Side-chain swaps in a nanobody against a YybH family protein

The starting design was a 121-residue nanobody (VHH) that sat with all three CDR loops against its target, a YybH family protein from Caulobacteraceae. All structures and binding outcomes here came from computation, not measurement. Residues are numbered sequentially along each chain, without an antibody numbering scheme.

Target: MNRIEMKEFADSWISGWNNHDLDSILAHYEEDIVLYSPMIVPVTGEAKSSVTGRVALRAYWKQALKLAPDLQFDLQSVLLGNDALTILYRNQVGRAASETFVFTEKNLVALSVATYATPQSIEDRRLTAVECQ

Starting design: QVQLQESGGGLEQPGGSLRLSCATSGVFALMDAIGWYRQAPGKQRELVATFIFGVIRKYADFVEGRFTISRDNAKNTVYLQMNGLRPEDTAVYYCHAKIDDVLEGKEYNYWGQGTQVTVSS

Predicted structure:
Amino acid sequence: MNRIEMKEFADSWISGWNNHDLDSILAHYEEDIVLYSPMIVPVTGEAKSSVTGRVALRAYWKQALKLAPDLQFDLQSVLLGNDALTILYRNQVGRAASETFVFTEKNLVALSVATYATPQSIEDRRLTAVECQ
Amino acid sequence: QVQLQESGGGLEQPGGSLRLSCATSGVFALMDAIGWYRQAPGKQRELVATFIFGVIRKYADFVEGRFTISRDNAKNTVYLQMNGLRPEDTAVYYCHAKIDDVLEGKEYNYWGQGTQVTVSS
């Protein structure tokens, strides 16, 4: 997948989510896709934090949109790899998130990992340069 | 620190409606949970409805579709629309916010002072 195709994928993925168009999103995915996300447990009520297969993924996403009908993503940046990319975005409450995609030779997503920002401590931002003196 | 202020409680008849409001000093982007608990006299505080990670709505089973949680992101305000009120809904209703500081391994829970809801028997 070249850089133009990766940019087009990112724009399509964001647009698909903002239109709540699961068919357009799923068109990018392999039949045996695996998604890891911390949202899977609260959405499904199951202990497993991964979803395997397009059928199960569609069901998970349909439930997620039911529980979050105001879902809206604001694209922040795209980070490029060789056969992978990461989309950095903010959701409808301003929470920073990332999703990393690994593509097959058919340019379809085989693996996806979602992660979400956590609050940062002010004390953790202040590194002490003790050894510099 | 997150400050939470509830309003909208009162006295209602069975089948009536109330809308609770919770004004927050924090932004929803930082909250791992924001929503409503209740406590009846002599009972433990129990979840009513919450947003998980600020976005996923979750309801206690006893709500049975009668209550709806919503939010106004611009006002940092969470609402609980309570319909079909029953005498067993009589309780103090508390706004609750949770922040999970993973880097420090600490969970912070913030509570409002509560608003009384009374449903006549």
């Amino acid at each position: 997948m070249n850089r133009i195709e990766m940019k087009e994928f990112a724009d399509s993925w964001i647009s698909g989510w903002n239109n709540h168009d699961l068919d357009s999103i799923l068109a990018h995915y392999e039949e045996d896709i695996v998604l890891y996300s911390p949202m899977i447990v609260p959405v499904t009520g199951e202990a497993k934090s991964s979803v395997t297969g397009r059928v199960a993924l569609r069901a998970y996403w349909k439930q997620a949109l039911k529980l979050a009908p105001d879902l809206q993503f604001d694209l922040q940046s795209v980070l490029l790899g060789n056969d992978a990319l990461t989309i950095l975005y903010r959701n409808q409450v301003g929470r920073a998130a990332s999703e990393t995609f690994v593509f097959t030779e058919k340019n379809l997503v085989a693996l996806s990992v979602a992660t979400y920002a956590t609050p940062q401590s002010i004390e953790d931002r202040r590194l002490t340069a003790v050894e510099c003196q | 620190q997150v400050q939470l202020q509830e309003s909208g409680g009162g006295l209602e008849q069975p089948g009536g409606s109330l809308r609770l409001s919770c004004a927050t000093s924090g932004v929803f982007a930082l909250m791992d949970a924001i929503g409503w608990y209740r406590q009846a006299p002599g009972k433990q505080r129990e979840l009513v409805a919450t947003f998980i990670f600020g976005v996923i709505r979750k309801y206690a089973d006893f709500v049975e579709g009668r209550f709806t949680i919503s939010r106004d992101n611009a006002k940092n305000t969470v609402y609980l629309q309570m319909n079909g009120l029953r005498p067993e809904d009589t309780a103090v209703y508390y706004c609750h916010a949770k922040i999970d500081d993973v880097l420090e391994g600490k969970e912070y829970n913030y509570w409002g002072q509560g608003t009384q809801v009374t449903v006549s028997s």

The binder's CDR1 lay along target Val93, Gly94 and Arg95, with binder Asp32 forming a salt bridge to that arginine. CDR2 covered a hydrophobic patch of target Met39, Pro42, Val43 and Leu67, while binder Arg57 and framework Arg71 paired with target Asp70. CDR3 met the target's C-terminal stretch around Thr118 to Ser121.

(1) Bearing the Phe53→Met swap in CDR2, the binder was predicted to bind more strongly. Phe53 had rested on target Met39 and Pro42, whereas methionine kept Met39 and reached Arg95 and Tyr116. A flexible, unbranched side chain probably fitted this space better than a rigid ring. The variant became the current lead.

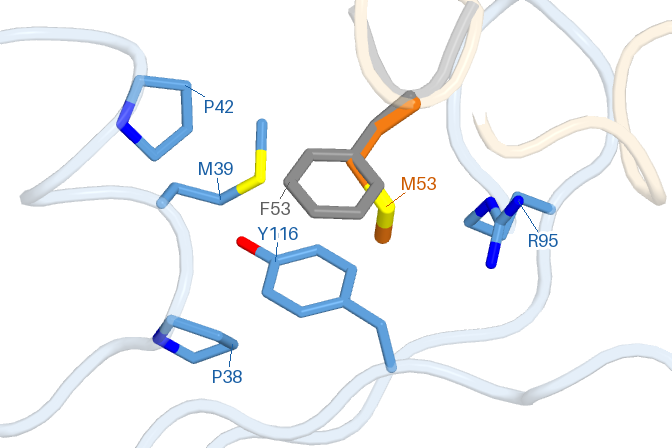
Phe53→Met near target Met39, Pro42, Arg95 and Tyr116, with the old side chain gray, the new one orange and target residues blue. Each close-up shows one of several predicted models, with close polar atoms joined by dashes; a bond that most other predictions lack is treated as absent in the text.

(2) The Asp32→Glu variant, altered in CDR1, was predicted to be neither stronger nor weaker than the current lead. The longer acid lost the salt bridge and only grazed target Arg95, while binder Asp101 gained a bridge to target Arg125. Either the two changes offset each other or the original pair contributed little. Asp32 was kept.

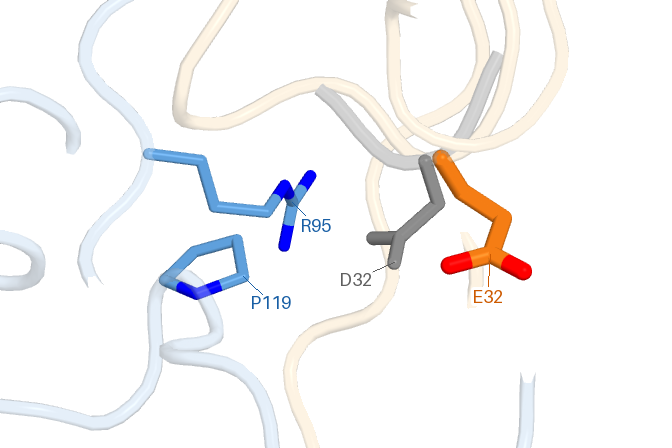
Asp32→Glu beside target Arg95 and Pro119.

(3) Our calculations indicated that Leu30→Phe in CDR1 and Ile52→Leu in CDR2 together favored complex formation. Leu30 had only brushed target Arg95 and Pro119, and phenylalanine settled against the proline, a good partner for an aromatic ring. Leu52 touched target Pro42 as isoleucine had, though with different branching. This variant alone could not apportion the gain, and both swaps were carried forward.

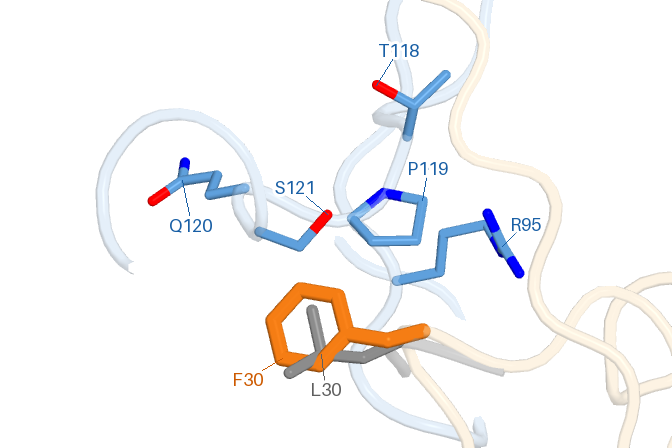
Leu30→Phe near target Arg95, Thr118 and Pro119.

(4) With Ile56→Phe in CDR2, the binder was predicted to hold the target more tightly. Isoleucine had contacted target Met39, Pro42, Val43 and Leu67. The ring gave up Pro42 but extended to Ala64 and Ala68, apparently filling more of the hydrophobic hollow between these residues. Binder Met53 lost its contacts with target Arg95 and Tyr116, suggesting that they were dispensable. Phe56 joined the current lead.

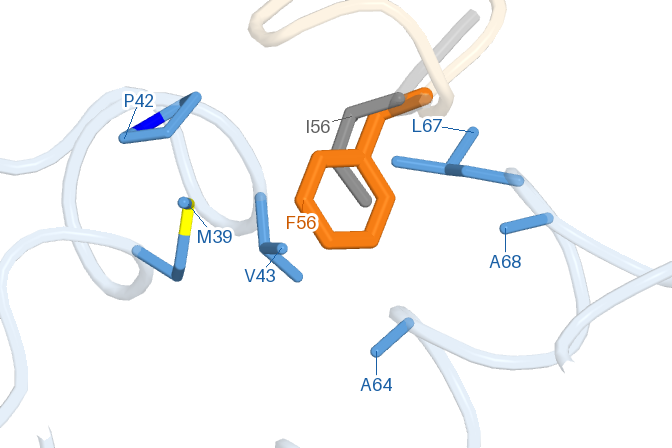
Ile56→Phe among target Met39, Pro42, Val43, Ala64, Leu67 and Ala68.

(5) The Phe30→Leu variant matched the current lead in predicted binding. Phe30 by then touched target Pro119, Ile122 and Arg125, and leucine retained only Pro119. Because this reversal cost nothing evident, Leu52 was the likelier source of the gain in variant 3, although its contacts did not show why. Phe30 stayed.

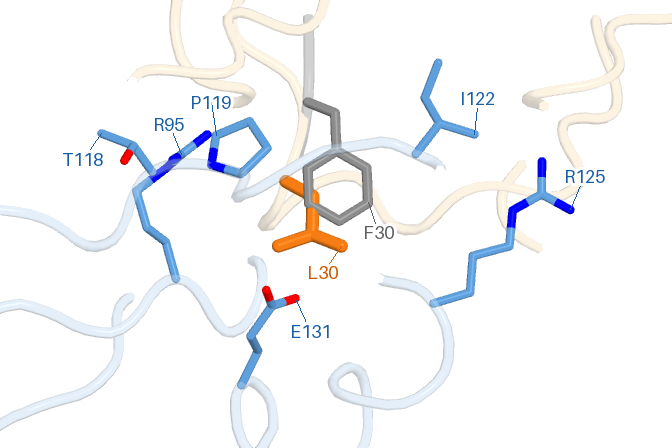
Phe30→Leu near target Pro119, Ile122 and Arg125.

(6) The CDR3 pair Ile99→Val and Val102→Gln was computed to be neutral toward complex formation. The shorter Val99 still reached target Pro119, but polar Gln102 barely met Thr118, against which valine had rested. Binder Phe30 also lost target Ile122. These small nonpolar contacts seemed to carry little weight, and neither swap was adopted.

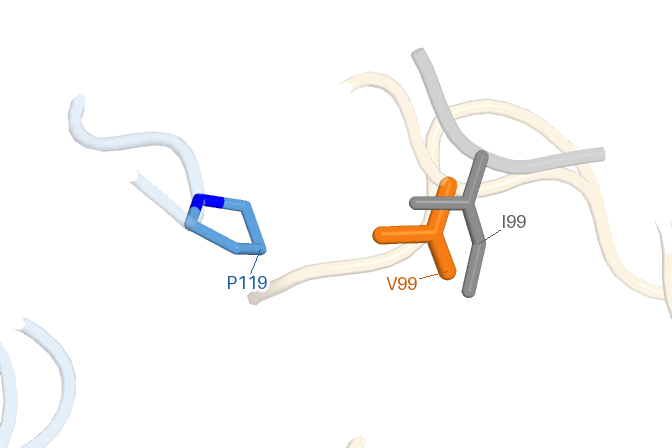
Ile99→Val beside target Pro119.

(7) Carrying Met53→Phe and Phe56→Val, the binder was predicted to bind far less strongly. Phe53 lay on target Pro38 and Met39 instead of Met39 and Pro42. Val56 kept target Val43 and Leu67 but fell short of Met39, Ala64 and Ala68. Binder Ala29 lost its backbone hydrogen bond to target Arg95, although the Asp32 salt bridge re-formed. Both swaps ran against earlier gains, so both plausibly contributed, and the current lead stood.

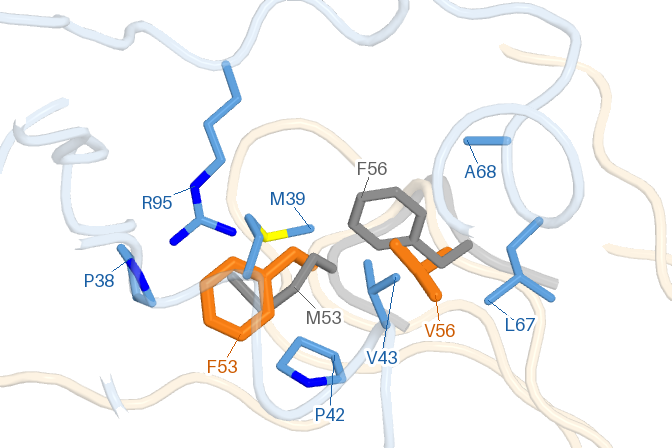
Phe56→Val and Met53→Phe near target Pro38, Met39, Pro42, Val43 and Leu67.

(8) The variant combining Leu52→Phe with Asp101→His in CDR3 was the weaker predicted binder. Phe52 still touched target Pro42, but histidine lost the hydrogen bond from Asp101 to target Gln120 and only skimmed Pro119 and Gln120. Binder Arg57 lost a hydrogen bond to the backbone of target Leu67, and Phe30 lost Ile122, while Asp32 again paired with Arg95. The ring may have crowded CDR2, or histidine may have replaced a useful contact with almost none. Both swaps were dropped.

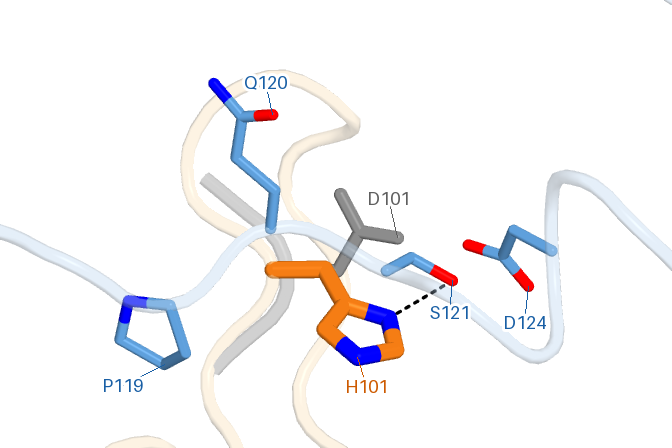
Asp101→His near target Pro119, Gln120 and Ser121, with the old binder laid onto the new pose.

(9) In our calculations, Phe30→Val neither favored nor disfavored the complex. Like leucine, valine held target Pro119 and let go of Ile122 and Arg125, again implying that the ring's extra reach added little. The current lead was unchanged.

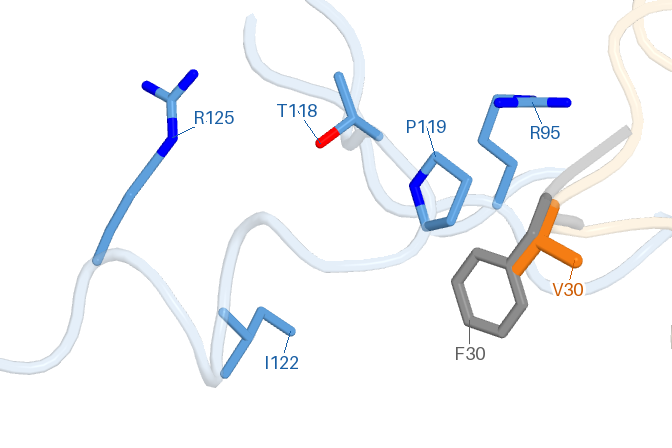
Phe30→Val near target Pro119, Ile122 and Arg125.

(10) With Ala29→Asn in CDR1 and Phe56→Trp, predicted binding fell sharply. Asn29 preserved alanine's contacts with target Gly94 and Arg95, including the backbone hydrogen bond. Trp56 reached target Tyr116 but lost Val43, and binder Leu52 came away from Pro42. Renewed contacts of binder Asp32 with Arg95, and of Met53 with Arg95 and Tyr116, did not compensate. The indole may have been too large for the hollow, though a cost from Asn29 could not be excluded. Neither swap was kept.

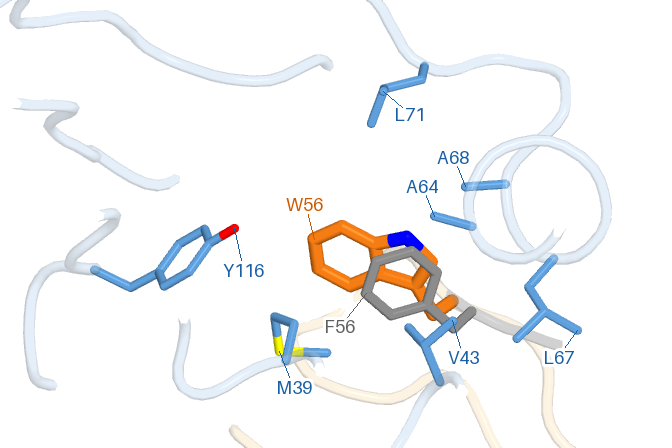
Phe56→Trp among target Met39, Val43, Ala64, Leu67, Ala68 and Tyr116.

(11) The Phe30→Asn variant was computed to bind about as well as the current lead. Asparagine made only glancing contact with target Arg95 and Pro119, and binder Leu103 lost target Gln120. Tolerance of even a small polar residue suggested that position 30 was peripheral in this pose. Phe30 remained.

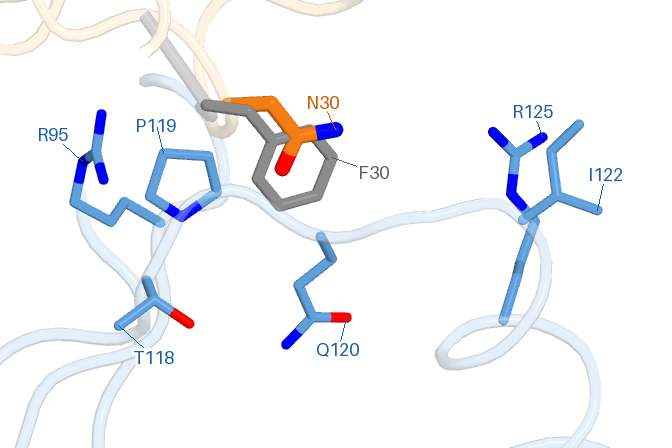
Phe30→Asn near target Arg95, Pro119, Ile122 and Arg125.

(12) Our calculations indicated that Asp101→Leu favored complex formation. Leucine gave up aspartate's hydrogen bond to target Gln120 and lay against Pro119, Ser121 and Ile122. Binder Ser25 and Val27 gained backbone hydrogen bonds with target Ala129 and Leu127, respectively, and the Val27 side chain met Leu127. Binder Phe30 lost Ile122, and Ile99 lost Pro119. Replacing a charge with a nonpolar group seemingly let the target's C-terminal stretch settle along the binder. This variant became the current lead.

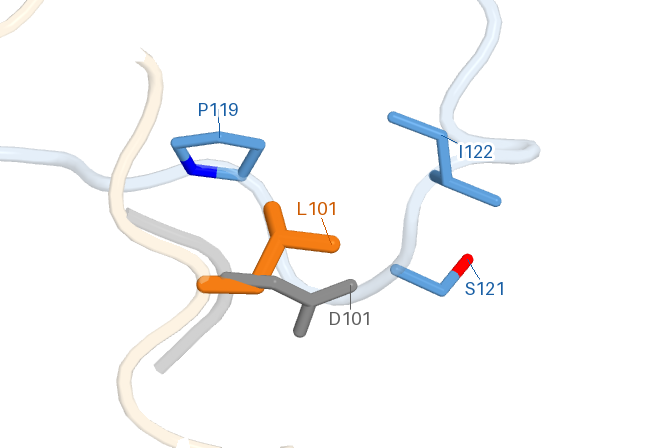
Asp101→Leu near target Pro119, Ser121 and Ile122, with the old binder laid onto the new pose.

(13) Bearing Phe56→Ile and Leu101→Phe, the binder was predicted to bind less strongly. Ile56 lost target Ala64 and Ala68. Phe101 kept leucine's partners and added target Leu127, which binder Ile99 ceased to touch. Binder Met53 regained target Arg95, and Glu104 hydrogen-bonded to the backbone of target Ile122. Variant 4 pointed to the underfilled hollow as the likely cause, leaving the effect of Phe101 unresolved. Both swaps were set aside.

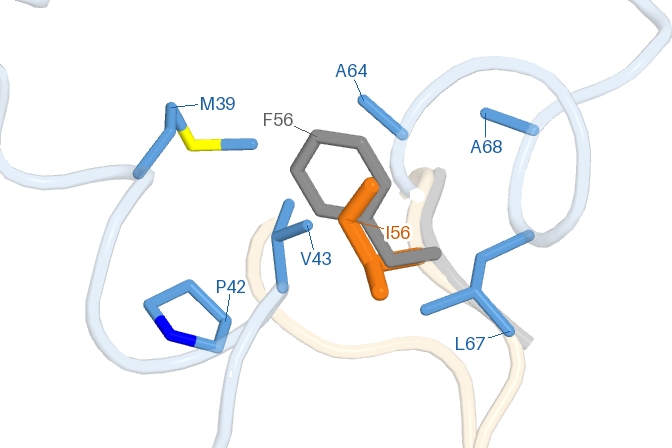
Phe56→Ile among target Met39, Val43, Ala64, Leu67 and Ala68.

(14) The Tyr108→Phe variant, altered in CDR3, was neither stronger nor weaker by prediction. Either ring rested on target Ile122, so the hydroxyl appeared unimportant. Tyr108 was retained.

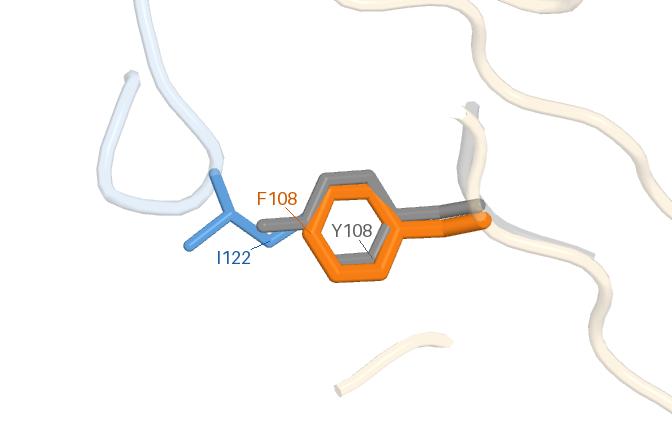
Tyr108→Phe beside target Ile122.

(15) Leu103→Phe, also in CDR3, was calculated to be neutral toward complex formation. Both side chains lay against target Gln120, and the larger one found no new partner. Leu103 was kept.

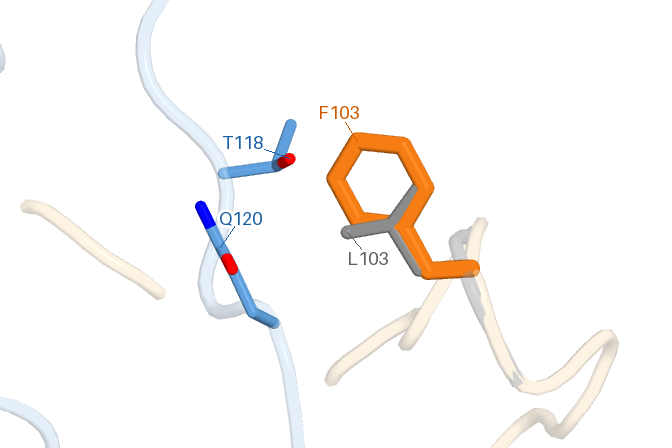
Leu103→Phe near target Thr118 and Gln120.

The best design overall was variant 12, which carried Leu30→Phe, Ile52→Leu, Phe53→Met, Ile56→Phe and Asp101→Leu. It was predicted to bind far more strongly than the starting design, with a confidently modelled interface.

Final design: QVQLQESGGGLEQPGGSLRLSCATSGVFAFMDAIGWYRQAPGKQRELVATFLMGVFRKYADFVEGRFTISRDNAKNTVYLQMNGLRPEDTAVYYCHAKIDLVLEGKEYNYWGQGTQVTVSS

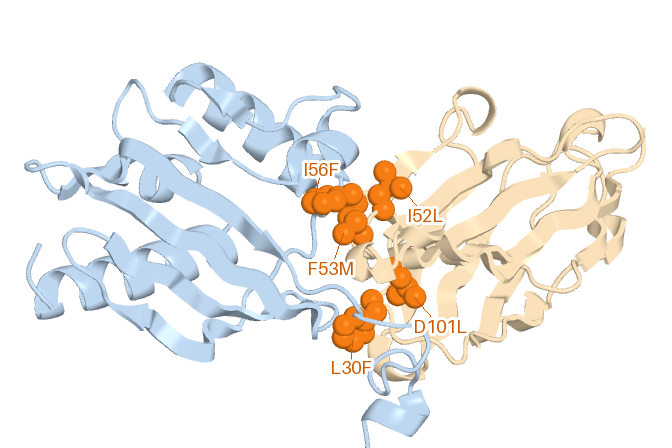
The whole final complex, with the target pale blue, the binder pale orange and side chains that differ from the start as orange spheres.

For this target, the predictions favored well-fitted nonpolar side chains at two sites. In CDR2, they favored phenylalanine at position 56 for the hollow of target Met39, Val43, Ala64, Leu67 and Ala68, flexible methionine at 53 against Met39, and probably leucine at 52 against Pro42. In CDR3, they favored leucine over aspartate at 101, facing target Pro119 to Ile122, which came with backbone pairing between the binder and target Leu127 and Ala129.

The final model also held binder Arg57 and Arg71 against target Asp70, and the backbone of binder Ala29 and Met31 against target Arg95, although the value of these contacts was not tested in isolation. Binder positions 30, 32, 99, 102, 103 and 108 tolerated the swaps tried, and the Asp32 salt bridge was no guide to predicted strength. The predictions argued against phenylalanine at 53 and isoleucine at 56. Valine or tryptophan at 56, phenylalanine at 52 and histidine at 101 also looked worth avoiding, with less certainty because each was tried only alongside another swap.